Target, chloroplastic translation initiation factor IF-1 from Magnoliopsida: MKEQKFIHEGLITESLPNGMFRVRLDNKDVILGYVSGRIRRSFIRILPGDRVKIEVSCYDSTRGRIIYRLRNKDSND

Starting antibody Fv: VH: QITLKESGPTLVKPTQTLTLTCTVSGFSLTSYHVHWIRQPPGKALEWLGVIFRNGKTKYNAAFMSRLTITKDNSKNQVVLTMNNMDPVDTATYYCARDIKGSRALDYWGQGTLVTVSS VL: DIQMTQSPSSLSASVGDRVTITCKASQDIVALLAWYQQKPGKAPKLLIYDASSRHTGVPDRFSGSGYGTDFTFTISSLQPEDIATYFCQQTFDYPFTFGQGTKLEIK

The predicted pose of the binder on its target:
């Protein structure tokens, strides 16, 4: 049986101790987000207010892996 | 008050099937995952598997061929079934709840020692 | 499987001492690591989750730190009731493996 993972978008609402984050998904769920080595090696800082893409397993929807920081193309220049 | 309690036989003969029931209180099985862990006497803890709040399961590959975890949300019960028991399976068996997101095990049952002997 | 290697396997210290136990993961587990205390004949008790967060009711003398592969658990001032075996668990990927434990004794 293949474990399915879904990509969600969400808002970082809080930085947590030890480099993890509280993420409010667009579906209103609040989950624990963690960054993988790829994000860390890229020196991308994740801050409250950032929007992210987060990978969530169909088995456990209470945590997810932050895979991308979205650029706010509609933000003020 | 959050509690978990394991119940079932404490002596099992080799080749028999072990069935343990974890009865939970103070939280809903539709909201939290429940894990099974064992500890052979004097040895390290071994993670056996988890039943997620949505009813899906993951098992440690070392036990996967003979291990089944099920639950009944309305009865607050999680059931471990392990086939073909062997004396090396003698251990204290625990059920435990995890912290949402973290998966750390914040509440444990008291454990039940299962001895596999002729 | 992610292997968790704990050091030391046993430790003897005096009341009031600072005690440090380490845990090393065989791969990056970010901060998804827990520390437990287990007294003889008892179930484990969660002390620290997510590497550094104290569980409810856990005294301030217990702390944890680390990220990635190297993690540290500290008792700032050892008390007589802290005699136990301590072990870590990674909660990053299945199976959620445990360290082999550190037996702590009082001199």

The site spans target strands carrying Met20, Leu32, Tyr34 and Arg63, a loop from Cys58 to Thr62, and a helix carrying Arg40. VH mainly faces the loop, VL faces the strands and helix, and both reach Arg63. Binder residues are marked VH or VL, and numbering runs sequentially along each chain. Every structure and outcome here is a computed prediction, with no binding experiment behind it.

## Design 1: VL F92S

What does F92S do in CDR-L3? It is predicted to weaken binding greatly. VL Phe92 lies against target Tyr34 and hydrogen-bonds through its backbone to target Arg63, whereas the serine variant cannot be placed reliably. Serine probably offers too little surface for the tyrosine ring. The start remains the working design.

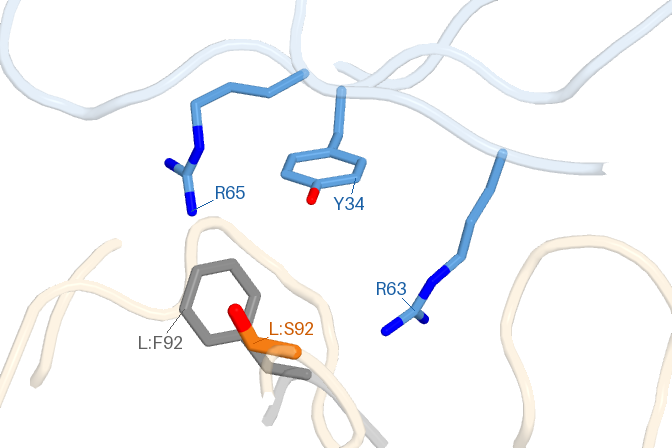
VL F92S, with the old side chain in gray, the new one in orange, and target Tyr34, Arg63 and Arg65 in blue. Here and below, any dashes link polar atoms that lie close in one sampled model; the description keeps to bonds found in a majority of the models.

## Design 2: VL V30P

How does V30P fare in CDR-L1? It ranks higher and becomes the working design. Like valine, VL Pro30 rests on target Tyr34, and framework VL Tyr67 gains a hydrogen bond to the backbone of target Val35. Proline may steady the loop while preserving a compact nonpolar contact.

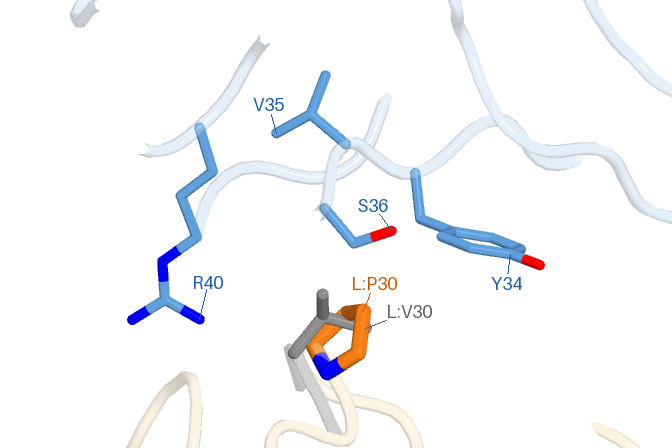
VL V30P with target Tyr34, Val35, Ser36 and Arg40.

## Design 3: VL H55D

What follows from H55D in CDR-L2? The rank barely moves, and the mutation is not kept. Neither side chain makes a lasting target contact, which probably explains the tolerance. Elsewhere, VH Asn54 gains a hydrogen bond to the backbone of target Tyr59, without evident benefit.

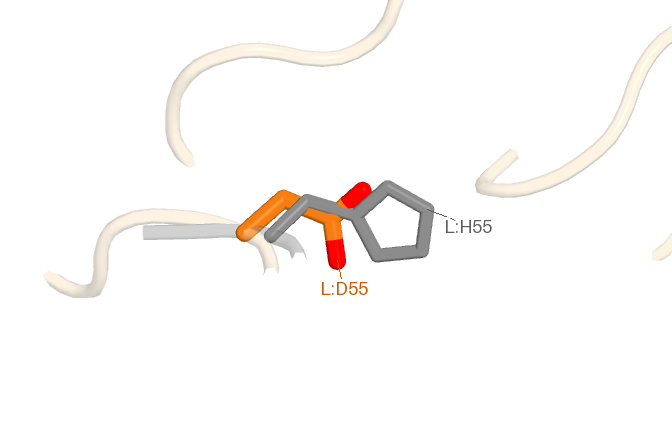
VL H55D, with no target residue close enough to draw.

## Design 4: VH K58G

How does K58G in CDR-H2 compare? It is predicted to be tolerated, but is not adopted. VH Lys58 forms a salt bridge with target Glu3 and leans on Tyr59, while glycine only grazes target Met1. Some contacts with target Arg63 also disappear. A new hydrogen bond from VL Tyr94 to Glu3 may partly compensate.

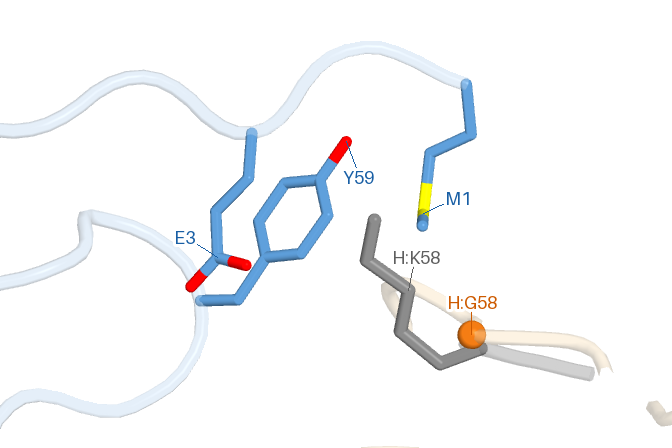
VH K58G with target Met1, Glu3 and Tyr59.

## Design 5: VL L32E

What is the effect of L32E in CDR-L1? The design ranks far worse. VL Leu32 nestles among target Met20, Tyr34 and Arg63, and with glutamate no dependable complex emerges. Despite the nearby arginine, burying a charge against methionine and tyrosine is probably too costly.

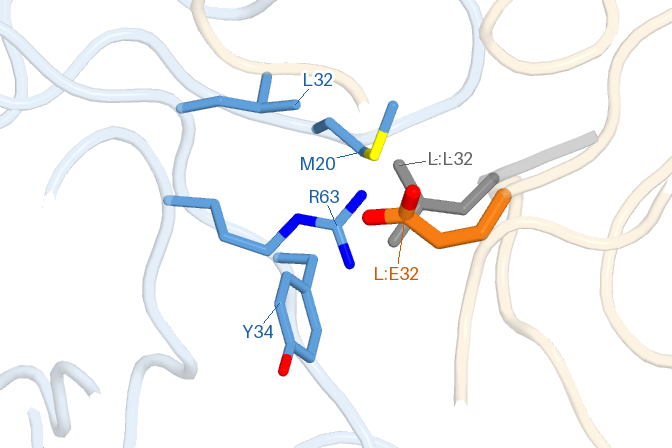
VL L32E laid onto the earlier design's pose, with target Met20, Leu32, Tyr34 and Arg63.

## Design 6: VH R53N

Where does R53N in CDR-H2 rank? It is about level with the working design, which stays. VH Arg53 hydrogen-bonds to target Ser61, while the shorter asparagine has no consistent partner. VH Arg103 also loses its packing and like-charge proximity to target Arg63. These changes may be minor or may cancel.

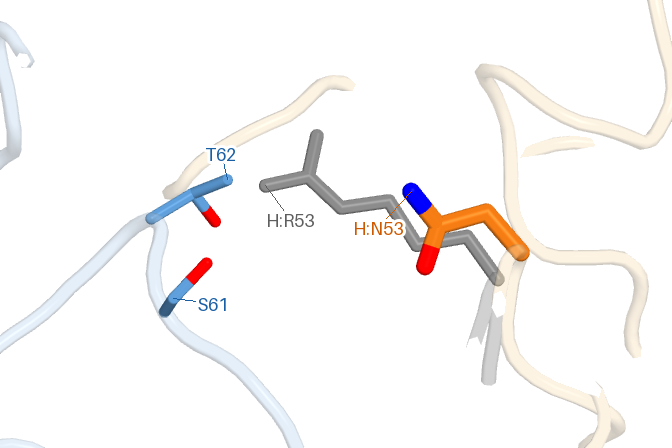
VH R53N with target Ser61 and Thr62.

## Design 7: VH G101E

What happens with G101E in CDR-H3? The mutation is predicted to be severely damaging. The backbone of VH Gly101 hydrogen-bonds to target Thr62 and Arg63, but the variant's position on the target is uncertain. So close an approach may leave no room for glutamate.

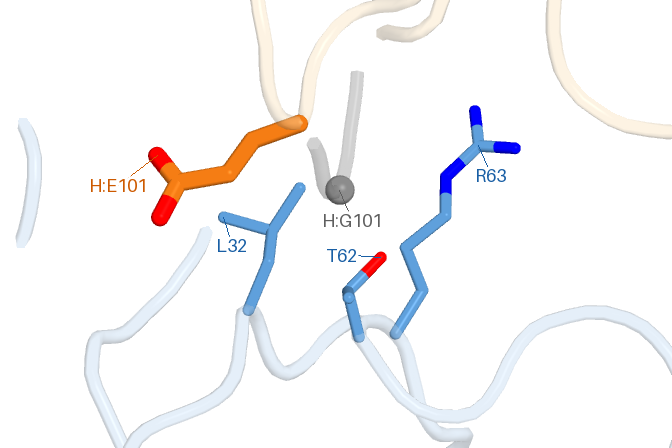
VH G101E with target Leu32, Thr62 and Arg63.

## Design 8: VL D50P

How does the design respond to D50P in CDR-L2? It ranks much lower. VL Asp50 sits against target Met20, and the proline variant finds no convincing fit. Proline restricts the backbone and removes its amide hydrogen, which may distort this loop.

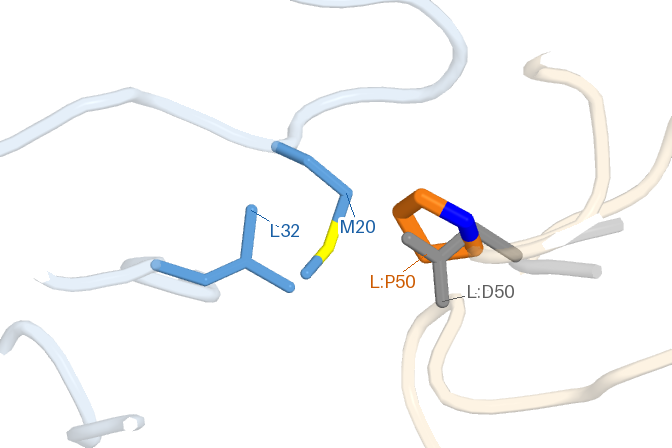
VL D50P with target Met20 and Leu32.

## Design 9: VL P30W

What does P30W bring to CDR-L1? The result is far inferior by the score. The contact of VL Pro30 with target Tyr34 gives way to a poorly defined complex. Since valine and proline both fit, tryptophan is probably too bulky.

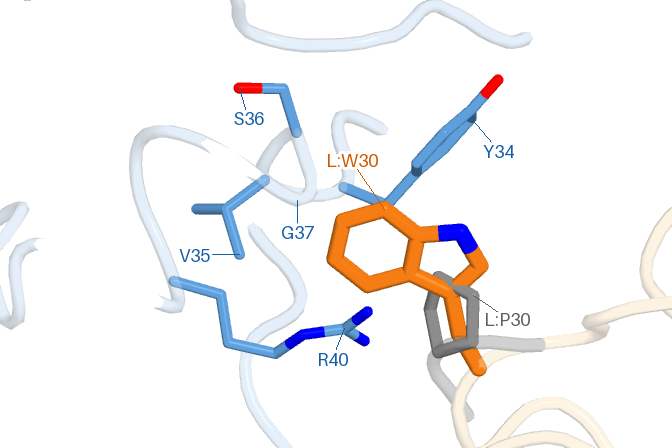
VL P30W with target Tyr34 through Gly37, and Arg40.

## Design 10: VL D50Y

How does D50Y fare in CDR-L2? Predicted binding weakens sharply. Tyrosine might in principle take over aspartate's contact with target Met20, yet no trustworthy arrangement results. Together with the proline variant, this suggests that VL position 50 needs both modest size and an unconstrained backbone, or perhaps the charge itself.

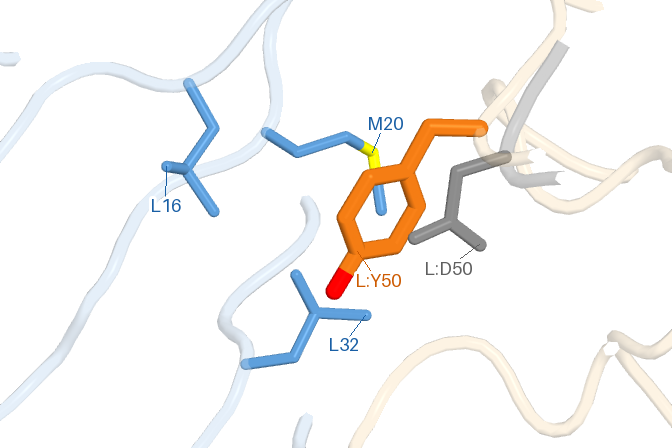
VL D50Y with target Leu16, Met20 and Leu32.

## Design 11: VH R103D

What comes of R103D in CDR-H3? It ranks far lower. VH Arg103 forms a salt bridge with target Asp60 and lies against both Asp60 and the like-charged Arg63. The aspartate variant has no reliable placement. Trading attraction to Asp60 for repulsion probably outweighs any relief near Arg63.

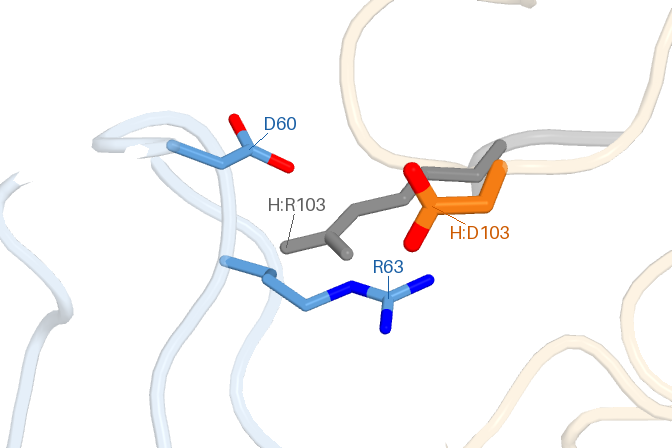
VH R103D laid onto the earlier design's pose, with target Asp60 and Arg63.

## Design 12: VL L32F

What does L32F do in CDR-L1? It is predicted to strengthen binding and joins V30P in the working design. VL Phe32 keeps leucine's contacts with target Met20, Tyr34 and Arg63 and also reaches the target's own Leu32. The ring seems to fill this largely nonpolar patch well enough to offset losses in CDR-H2, including the salt bridge from VH Lys58 to target Glu3.

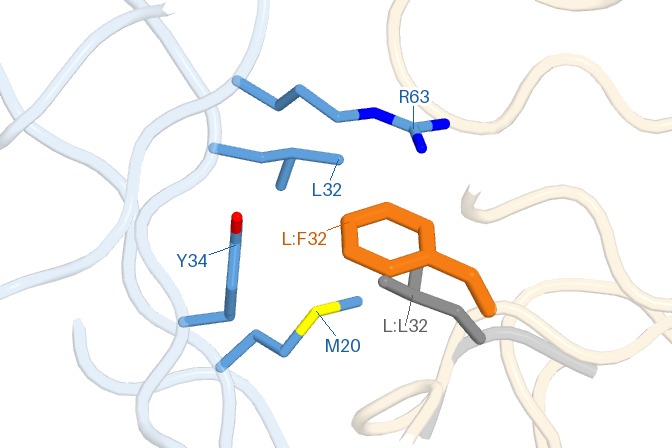
VL L32F with target Met20, Leu32, Tyr34 and Arg63.

## Design 13: VL T91Y

Where does T91Y in CDR-L3 stand? It ranks worse. Tyrosine retains threonine's backbone hydrogen bond to target Arg63, but VH Gly101 and Ser102 lose theirs, and VH Lys58 leaves target Tyr59. The larger side chain may disturb how CDR-H3 meets the arginine.

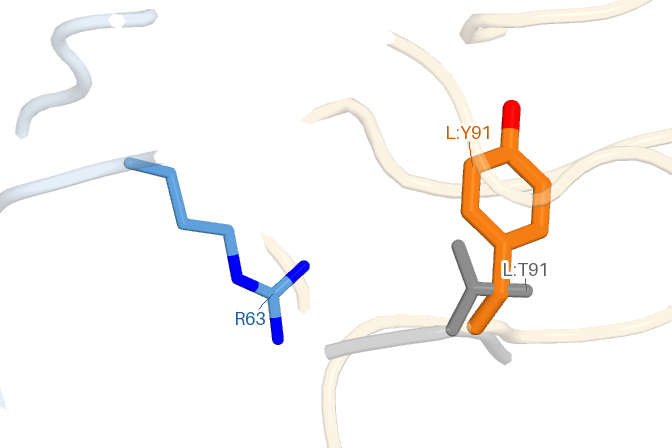
VL T91Y with target Arg63.

## Design 14: VH K100T

What is the effect of K100T in CDR-H3? Predicted binding is essentially unchanged, so lysine stays. VH Lys100 only brushes target Thr62 in the working design, whereas threonine settles against it. That closer contact apparently adds little.

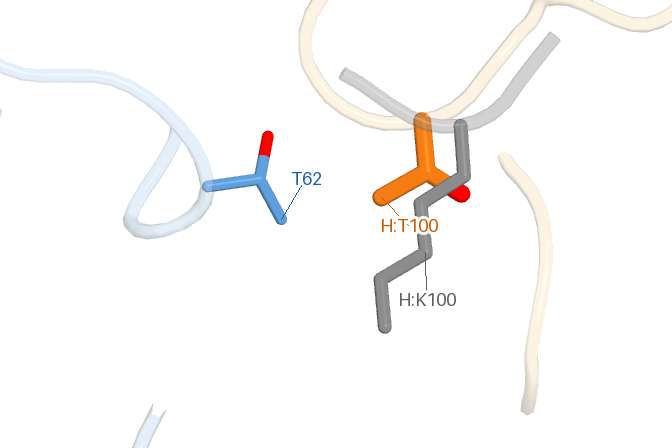
VH K100T with target Thr62.

## Design 15: VL T91D

How does T91D in CDR-L3 compare? It is predicted to be highly damaging. Aspartate keeps the backbone hydrogen bond to target Arg63 and adds a salt bridge. As with tyrosine, however, VH Gly101 and Ser102 lose their bonds to that arginine. Those shared losses do not explain the larger drop, which may reflect the cost of burying a charge.

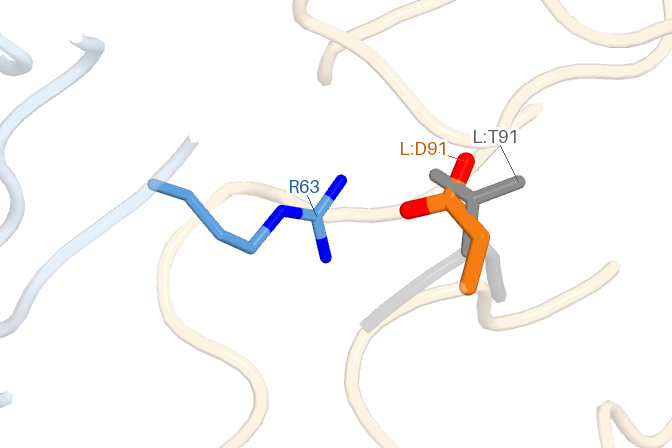
VL T91D with target Arg63.

## Design 16: VH K58A

What follows from K58A in CDR-H2? It is predicted to be advantageous and enters the working design. VH Lys58 by now touches only target Tyr59, and alanine has no persistent contact. However, VH His33 and Phe52 regain packing against target Asp60, with a hydrogen bond from the histidine. Alanine may let these neighbors settle without glycine's flexibility, although K58G is tested on a different background.

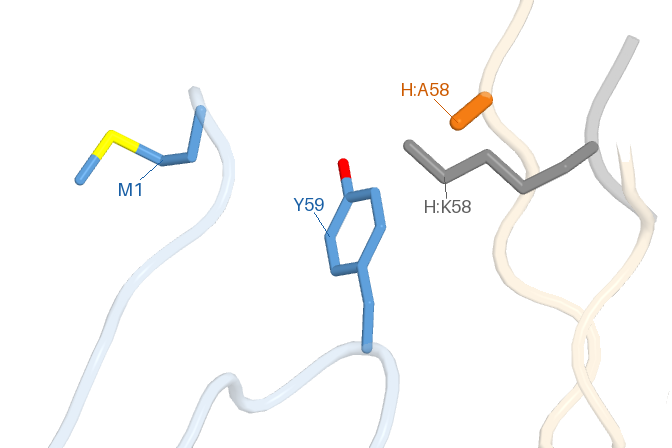
VH K58A with target Met1 and Tyr59.

## Design 17: VL F92V

What happens with F92V in CDR-L3? The design ranks much worse. Valine keeps the backbone hydrogen bond to target Arg63 but loses phenylalanine's contact with target Tyr34. Alongside the serine result, this suggests that the position needs the reach of a large ring.

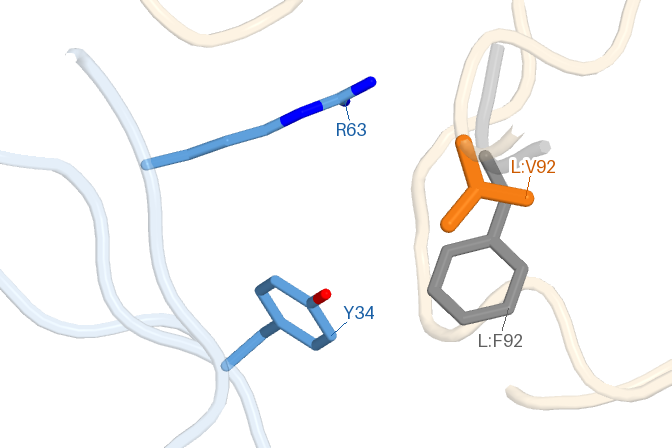
VL F92V with target Tyr34 and Arg63.

## What the predictions favor

The best design overall is design 16, carrying VL V30P, VL L32F and VH K58A. It ranks far higher than the start, and its interface is predicted with moderate confidence.

Its sequence: VH: QITLKESGPTLVKPTQTLTLTCTVSGFSLTSYHVHWIRQPPGKALEWLGVIFRNGKTAYNAAFMSRLTITKDNSKNQVVLTMNNMDPVDTATYYCARDIKGSRALDYWGQGTLVTVSS VL: DIQMTQSPSSLSASVGDRVTITCKASQDIPAFLAWYQQKPGKAPKLLIYDASSRHTGVPDRFSGSGYGTDFTFTISSLQPEDIATYFCQQTFDYPFTFGQGTKLEIK

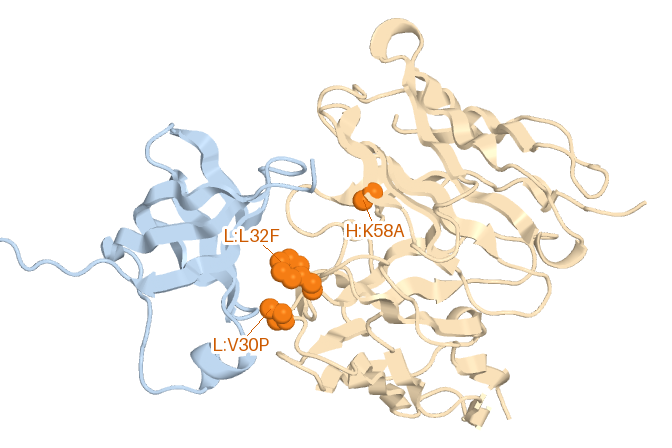
The final complex, with the target in pale blue, the binder in pale orange, and side chains that differ from the start as orange spheres.

Around target Met20, Leu32 and Tyr34, the predictions favor closely fitted nonpolar side chains: compact proline at VL 30 and phenylalanine at VL 32 and 92. Around target Arg63, they favor backbone hydrogen bonds from VH Gly101 and Ser102 and VL Thr91 and Phe92. Target Asp60 is best served by the positive charge of VH Arg103, supported by VH His33 and Phe52, with a small alanine at VH 58. The substitutions tried at VH 53, VH 100 and VL 55 matter little.

The predictions argue against acidic residues at VL 32, VL 91, VH 101 and VH 103, large rings at VL 30 and 91, proline or tyrosine in place of VL Asp50, and small side chains at VL 92. Even a new salt bridge to target Arg63 is disfavored when the surrounding backbone bonds are lost.